The binder, an 80-residue helical minibinder, covered a surface of a macro domain-containing protein from Mucorales that consisted mostly of loops, with a short stretch of helix and several lysines and arginines.

Target sequence: MTFDFEEQHGSLFDSVSSSPSQPDGLVVCLGEDLRFGKGIASGFKQRYGNHQHHLQAQKRTVGQVVHVSASPSSKRHVFYLISRPKVYNRTNYADFEACLIQLRRATEQLGVWRLAVPQDFGTDGLQDKHIKDLLFKTFHGWQGKMVMYNDDSM

Starting binder sequence: SFKLKKGEKLTDKQFQEIRRQIYEQAEKYESMGMSLKEFKKRMKKLKKKYKKKFKDHMNKKDRKQLNEIFDDLIDDYENQ

Predicted structure:
Amino acid sequence: MTFDFEEQHGSLFDSVSSSPSQPDGLVVCLGEDLRFGKGIASGFKQRYGNHQHHLQAQKRTVGQVVHVSASPSSKRHVFYLISRPKVYNRTNYADFEACLIQLRRATEQLGVWRLAVPQDFGTDGLQDKHIKDLLFKTFHGWQGKMVMYNDDSM
Amino acid sequence: SFKLKKGEKLTDKQFQEIRRQIYEQAEKYESMGMSLKEFKKRMKKLKKKYKKKFKDHMNKKDRKQLNEIFDDLIDDYENQ
Repeated sequence: MTFDFEEQHGSLFDSVSSSPSQPDGLVVCLGEDLRFGKGIASGFKQRYGNHQHHLQAQKRTVGQVVHVSASPSSKRHVFYLISRPKVYNRTNYADFEACLIQLRRATEQLGVWRLAVPQDFGTDGLQDKHIKDLLFKTFHGWQGKMVMYNDDSM
Repeated sequence: SFKLKKGEKLTDKQFQEIRRQIYEQAEKYESMGMSLKEFKKRMKKLKKKYKKKFKDHMNKKDRKQLNEIFDDLIDDYENQ
């Protein structure tokens, strides 16, 4: 079992959790090289900036999480899961799981109880079923809500 | 490096190796601290090298992805 998990269609960037009264978090995987590449991660760069000096100062390695505020006036947090060494590397399930453990810890420490995540977390090749298995394992008993956004634009 | 017969298309694995090589070379140029103008010049030359070498081995998707890789790298350097 369990935590409060929901799937929705649409863009996580337009998520209801942009409410000014409640902190929320958006999540995506990056490489340790902090390159956003293409796909959903590039949308994070376009909207929230690359934050290179701030992100680099956190000294993150694979299995760890980098956190920034979306803007100085926003209650929205952005969590970058360092799931692979380089943008061109594939993410493996063990490293992704380590990132999820650290993500949960970060949300609890920051008081963030609402997460919006993309369908594949911005990984390249991790399967949806196995991602969900890991989510239910690592977020078992988590008191917040996670909404996974499935991009169905064609 | 890998050998390709005339008309043979790159596999996904082969294209990913090319992608890795391009990122690796861009990292080397970036570490040199060159101007944006010089970086663009070197990246355009590198792009032409790969396009020439693999001209007959890329499908439409591969060519589009190759262009995107170089555009993204130039954009990343410009916005540092």

All structures and effects described here came from computational prediction, and none was confirmed by experiment. Each variant was built from the incumbent, the best design up to that point, and compared with it. Substitutions always refer to the binder.

## Variant 1: E68N, L73K

Both substitutions fell in helix 3, where E68 formed a salt bridge with target K38 and L73 grazed target R35. The pair was predicted to impair binding, and the starting design remained the incumbent. The variant could not be placed reliably on the target. Removing an acid near one positive residue and adding a lysine near another may both have been unfavorable.

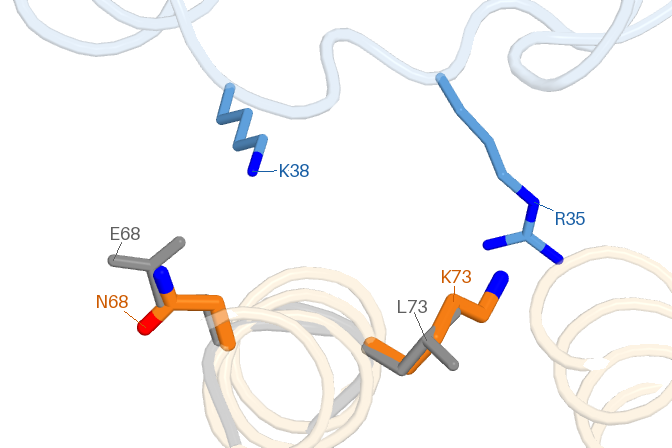
E68N and L73K overlaid on the incumbent's pose near target R35 and K38, with old side chains in gray, new ones in orange and target residues in blue. Throughout, dashed lines are the polar contacts of just the one model drawn; the text counts only contacts that most of the models share.

## Variant 2: E30D, D72E, D75N

E30 in helix 1 paired with target R35. In helix 3, D72 brushed target G37 and D75 paired with target K45. Predicted binding was weaker, so the substitutions were dropped. The binding mode became uncertain. Two acids had changed length and a third had lost its charge, and their effects could not be separated.

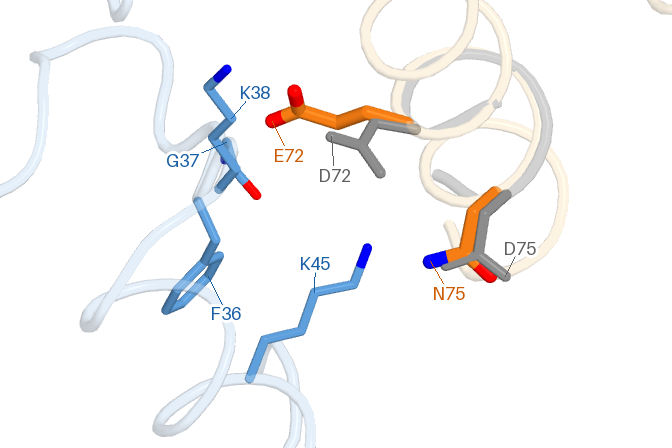
D72E and D75N overlaid on the incumbent's pose near target F36, G37, K38 and K45.

## Variant 3: Q16R, E24L

Neither Q16 nor E24, both in helix 1, had a persistent contact with the target. Replacing them was predicted to boost binding greatly, and this variant became the incumbent.

R16 lay against target R90 despite their like charges, and L24 lightly touched target Y88. Binder F15 and R19 now met target K38, another like-charge pairing in the case of R19, while E68 lost its salt bridge to that lysine. The gain may have come from a broader engagement of helix 1, though neither substitution could be credited alone.

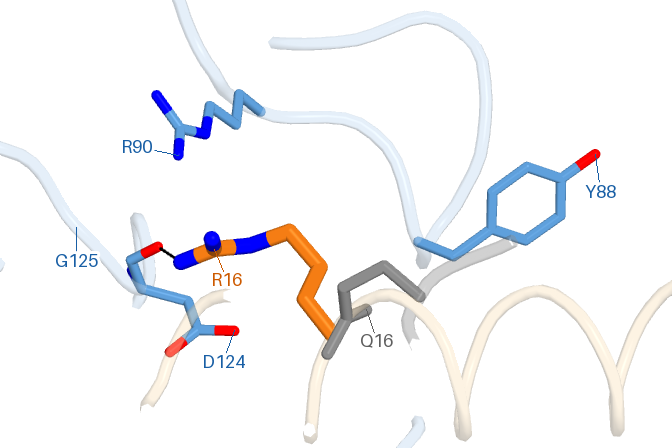
Q16R with target Y88, R90, D124 and G125.

## Variant 4: R20G, E68K, D76N

R20 in helix 1 rested on target Y88. In helix 3, E68 lay against target K38 and hydrogen-bonded to the backbone of target G39, while D76 formed salt bridges with target R35 and K45 and a hydrogen bond with target N50.

Together the substitutions were predicted to destabilize the complex severely, and they were rejected. No dependable pose emerged. Glycine removes a side chain and tends to weaken helices, and the other two changes made the binder more positive opposite a basic surface, so any of the three could have contributed.

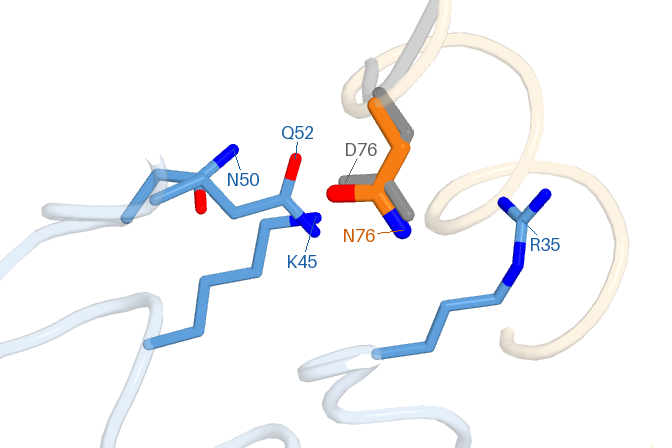
D76N overlaid on the incumbent's pose near target R35, K45, N50 and Q52.

## Variant 5: E27L, E30Q, Q65H

In helix 1, E27 and E30 made salt bridges with target K86 and R35, respectively, and in helix 3, Q65 leaned on target K38. Predicted binding was much weaker, and the incumbent stayed. The variant's position on the target was unresolved. Losing two acids that had faced basic residues was a plausible cause, although the histidine may also have mattered.

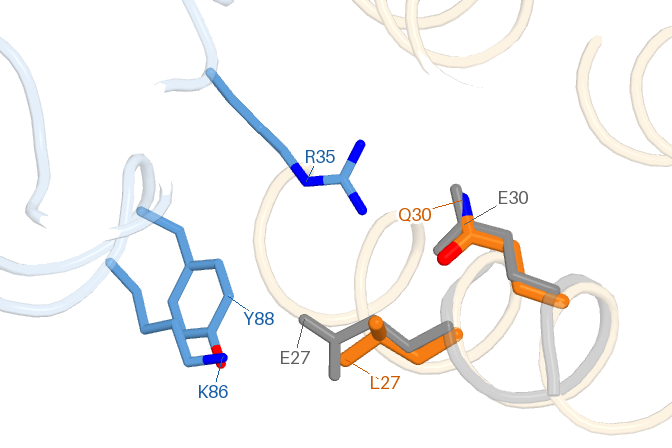
E27L and E30Q overlaid on the incumbent's pose near target R35, K86 and Y88.

## Variant 6: Q65D

This substitution placed an acid where the neutral Q65 of helix 3 lay against target K38. It was predicted to improve binding and was carried forward.

D65 preserved the contact and added a salt bridge with K38, the likeliest source of the gain. Elsewhere, binder R19 acquired a hydrogen bond to the backbone of target V87, binder K61 came near the like-charged K38, and binder F15 lost contact with it.

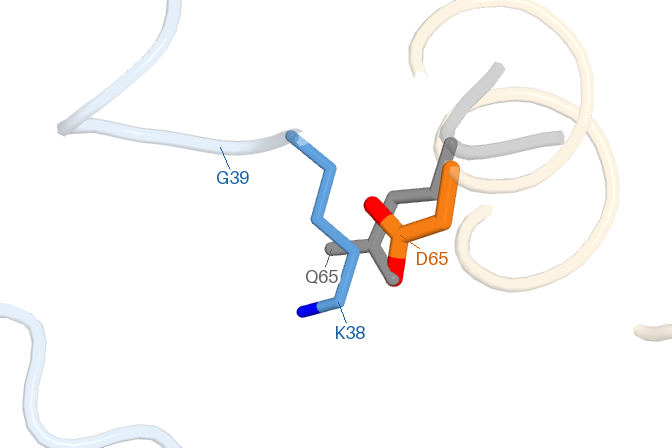
Q65D with target K38 and G39.

## Variant 7: I18V, N67D, D76N

I18 in helix 1 and N67 in helix 3 had no lasting target contacts, whereas D76 bridged target R35 and K45. The combination was predicted to diminish binding and was set aside.

V18 and D67 stayed out of contact. N76 only skimmed R35, and binder R19 lost its hydrogen bond to target V87. Because an amide cannot form the salt bridges of a carboxylate, D76N was the leading suspect, though it was not tested alone.

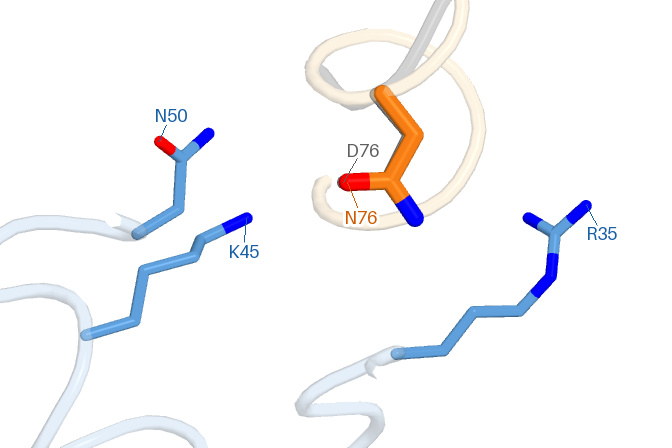
D76N with target R35, K45 and N50.

## Variant 8: Y23W, I69L

Y23 in helix 1 nestled against target R35, V87 and Y88, and I69 in helix 3 touched target K38. These substitutions were predicted to impair binding severely, leaving the incumbent in place. The model gave no trustworthy arrangement of the two chains. A larger ring or a differently branched side chain may have been enough to spoil a close fit.

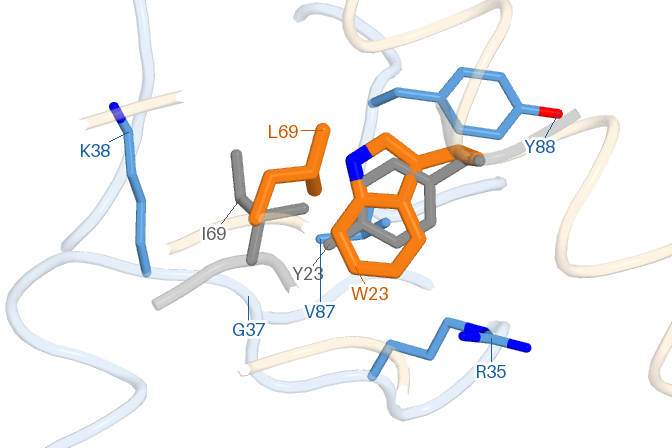
Y23W and I69L overlaid on the incumbent's pose near target R35, G37, K38, V87 and Y88.

## Variant 9: Y23F, D72E

Y23 contacted target R35, V87 and Y88. D72 sat against target G37, hydrogen-bonded to its backbone and formed a salt bridge with target K45. Predicted binding was far weaker with the pair, which was discarded.

Again the pose was uncertain. Both changes were chemically conservative, removing a hydroxyl and adding a methylene, which suggested that at least one position depended on precise geometry.

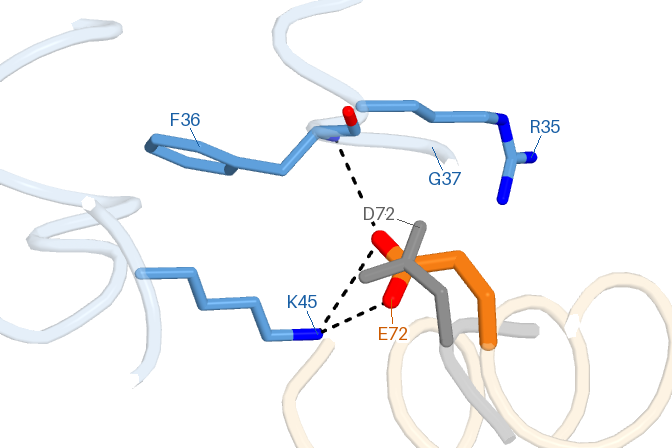
D72E overlaid on the incumbent's pose near target R35, F36, G37 and K45.

## Variant 10: L73Q

L73 in helix 3 made only a glancing contact with target R35. Glutamine there was predicted to destabilize the complex greatly, and leucine was retained.

Q73 touched R35 just as lightly, but binder R19 lost its contact with target K38 and its hydrogen bond to target V87. The local contacts did not explain so large an effect. Leucine may have helped hold the binder's helices in position.

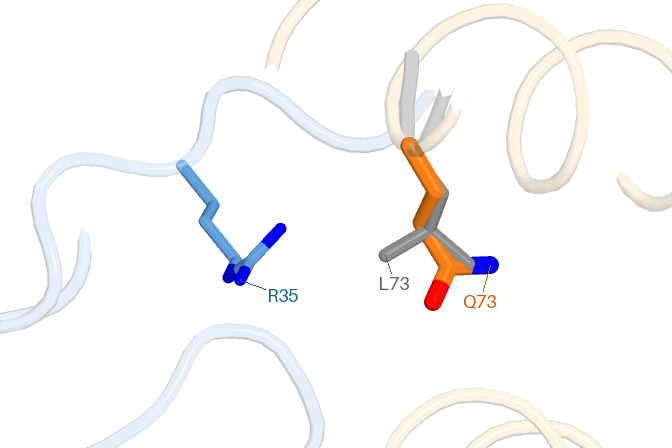
L73Q with target R35.

## Variant 11: K13D, R19M, N59S

In helix 1, K13 grazed target R90. R19 lay against target Y88 and the like-charged K38, hydrogen-bonded to the backbone of target V87 and paired with target D124. N59, in a loop, had no regular target contact. The three substitutions were predicted to stabilize the complex, and the variant became the incumbent.

D13 formed a salt bridge with R90, M19 fitted against K38, V87 and Y88, and S59 remained away from the target. Binder F15 regained K38, and binder K61 paired with D124. Removing positive charges near R90 and K38 while keeping nonpolar contact probably helped, but the individual contributions were unknown.

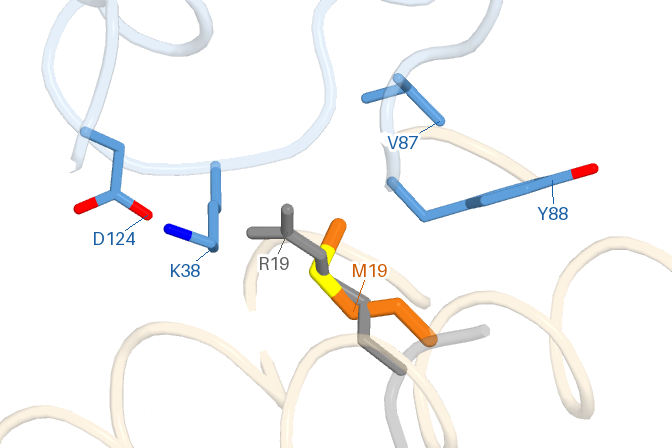
R19M with target K38, V87, Y88 and D124.

## Variant 12: R20M, E68V

R20 rested on target Y88, and E68 touched target K38 while hydrogen-bonding to the backbone of target G39. The change to two nonpolar residues was predicted to diminish binding sharply and was not kept.

No reliable pose was found. Valine cannot make the side-chain hydrogen bond, and methionine lacks the flat, charged group that suits arginine to an aromatic neighbor. Either loss could have been responsible.

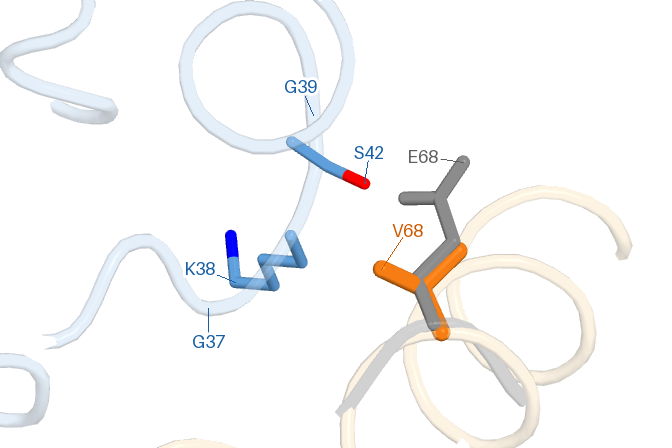
E68V overlaid on the incumbent's pose near target G37, K38, G39 and S42.

## Variant 13: D12K, Y23L, D65S

D12 in helix 1 paired with target R90 and lay near the like-charged target D124. Y23 contacted target R35, V87 and Y88, and D65 paired with target K38. Predicted binding was weaker, and the incumbent was unchanged.

K12 paired with D124 instead, while binder R16 lost its salt bridge to D124 and its hydrogen bond to the backbone of target N89. L23 kept R35 and Y88 but missed V87, and S65 touched K38 without a salt bridge. New contacts of binder R16, K61 and L73 with target Y88, M154 and R35, respectively, apparently did not compensate.

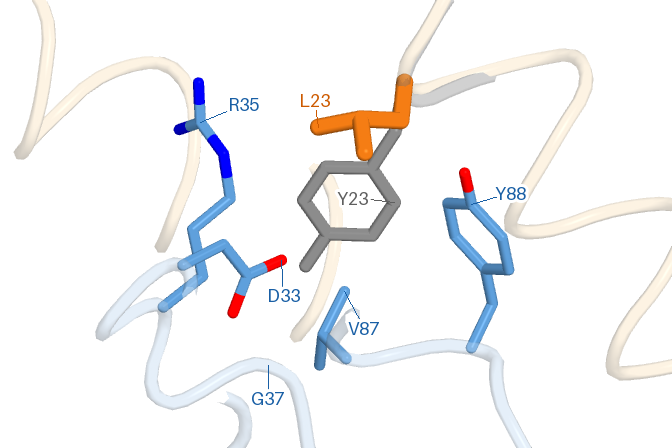
Y23L with target D33, R35, G37, V87 and Y88.

## Variant 14: D12E, K64A

D12 formed a salt bridge with target R90, close to target D124, and K64 in helix 3 brushed target S153 and M154. Predicted binding was essentially unchanged, so the incumbent was kept.

E12 only grazed target R90 and G125, and A64 made no persistent contact. Binder R16 exchanged its bonds to target N89 and D124 for contact with target Y88. This part of the interface seemed able to rearrange at little cost.

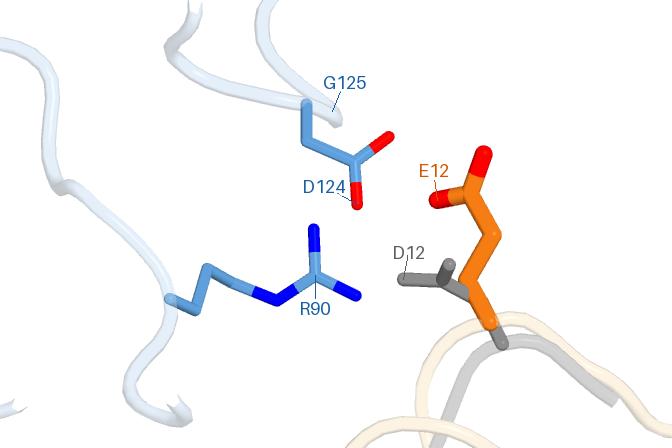
D12E with target R90, D124 and G125.

## Variant 15: D75Y

D75 in helix 3 lay against target K45 and formed a salt bridge with it. Tyrosine made no appreciable difference to predicted binding and was not adopted.

Y75 kept the contact without the charge pairing. That salt bridge was perhaps dispensable because binder D72 and D76 also paired with K45, or because the ring made up for it.

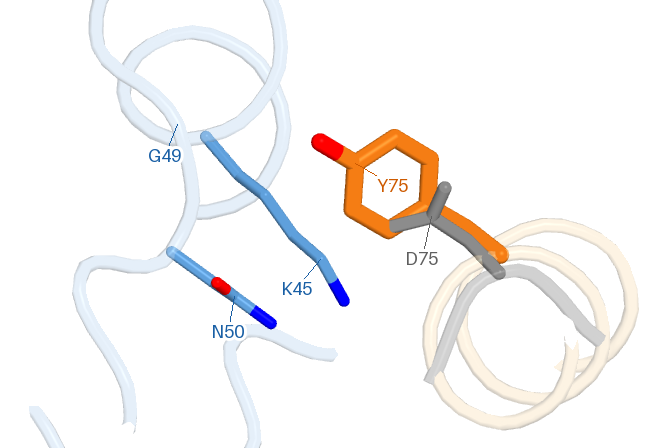
D75Y with target K45, G49 and N50.

## Variant 16: K64Q

K64 had only a light touch on target S153 and M154. With glutamine in its place, predicted binding stayed about level, and the incumbent stood. Q64 had no lasting target contact. Like the alanine in variant 14, it suggested that this lysine contributed little.

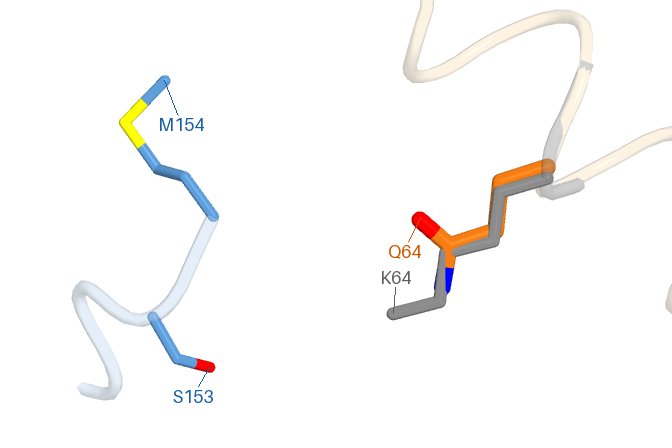
K64Q with target S153 and M154.

## Variant 17: Y23L, I69H

Y23 lay against target R35, V87 and Y88, and I69 against target K38. The pair was predicted to impair binding greatly and was rejected.

The variant could not be positioned with confidence. Y23L had been compatible with a defined pose in variant 13, which cast suspicion on the polar histidine at position 69, although the accompanying substitutions differed.

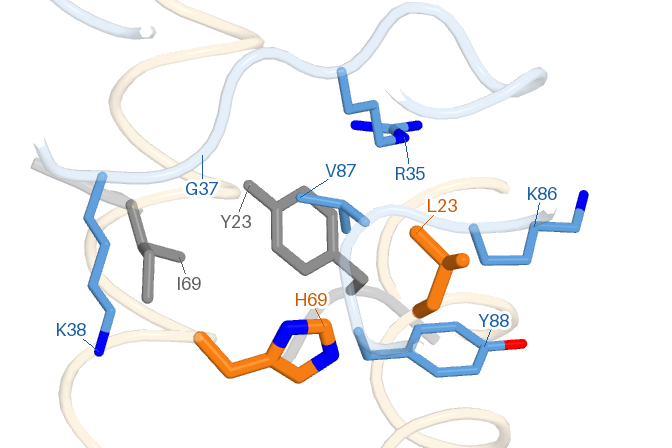
Y23L and I69H overlaid on the incumbent's pose near target R35, G37, K38, K86, V87 and Y88.

## Variant 18: Y23W, D72N, D75Y

Y23 contacted target R35, V87 and Y88. D72 hydrogen-bonded to the backbone of target G37 and held target K45 through a salt bridge and a backbone hydrogen bond. D75 also paired with K45. Predicted binding was much weaker, and none of the substitutions was kept.

The binding mode was unresolved. Since D75Y alone had been neutral, the bulky tryptophan or the uncharged N72 seemed the likelier cause, though losing two acids beside K45 may have compounded the effect.

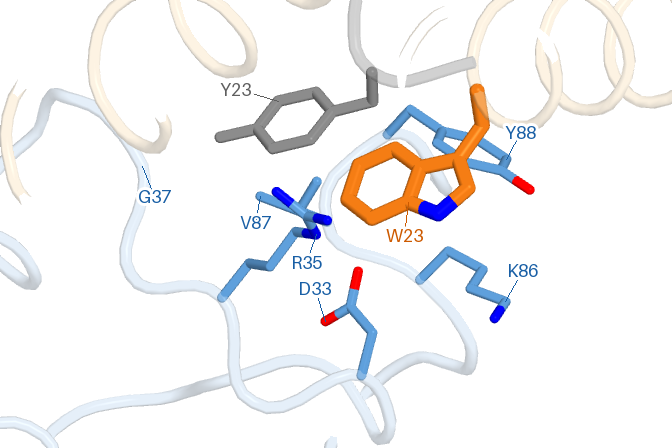
Y23W overlaid on the incumbent's pose near target D33, R35, G37, K86, V87 and Y88.

## Variant 19: L73F

L73 just reached target R35. The larger phenylalanine was predicted to diminish binding, and the incumbent remained.

F73 made fuller contact with R35, binder E27 gained a salt bridge to the same arginine, and binder R16 hydrogen-bonded to the backbone of target Y88. These additions did not explain the loss. Taken with L73Q, the result suggested that both the size and the nonpolar character of leucine suited this position.

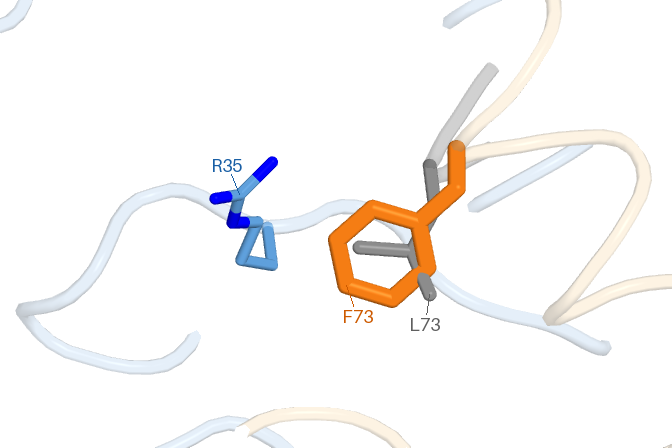
L73F with target R35.

## The resulting design

Variant 11 was the best overall, carrying K13D, Q16R, R19M, E24L, N59S and Q65D. Its interface was modelled with confidence, and its predicted binding was much stronger than that of the starting design.

Final binder sequence: SFKLKKGEKLTDDQFREIMRQIYLQAEKYESMGMSLKEFKKRMKKLKKKYKKKFKDHMSKKDRKDLNEIFDDLIDDYENQ

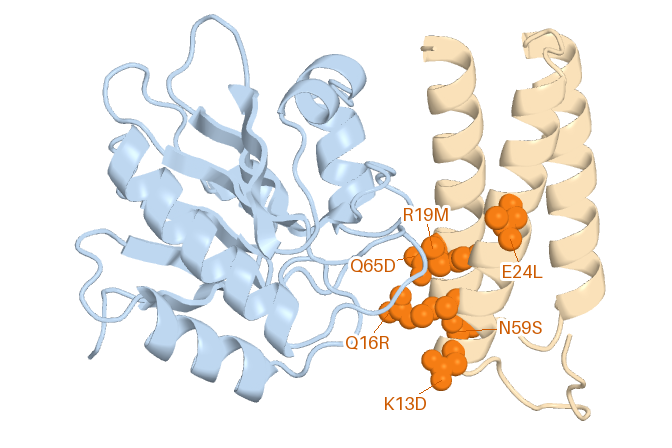
The final complex, with the target in pale blue, the binder in pale orange and side chains that differ from the start as orange spheres.

## What the target wanted

The predictions favored acids facing the target's basic residues: binder D13 at R90, E30 at R35, D65 and E68 around K38, D72 at K45, and D76 between R35 and K45. E68 and D72 also hydrogen-bonded to the backbone of the target's glycine-containing loop. Only the benefit of D65 was isolated by a single substitution, but every variant that changed E30, E68, D72 or D76 had weaker predicted binding.

Between these charges, the predictions favored close-fitting side chains: binder F15, M19 and I69 along target K38, M19 and Y23 against target V87 and Y88, and R20 on Y88. Binder R16, which arrived with L24 in the largest gain, reached target N89, R90 and D124. Leucine was preferred at binder position 73 despite its slight contact, whereas positions 64 and 75 tolerated the replacements tried.

The predictions argued against neutralizing or resizing the central acids, placing polar residues at 69 or 73, and replacing R20 or Y23, with the caveat that most of these changes were tested only in combination. Added contact did not by itself mean stronger predicted binding.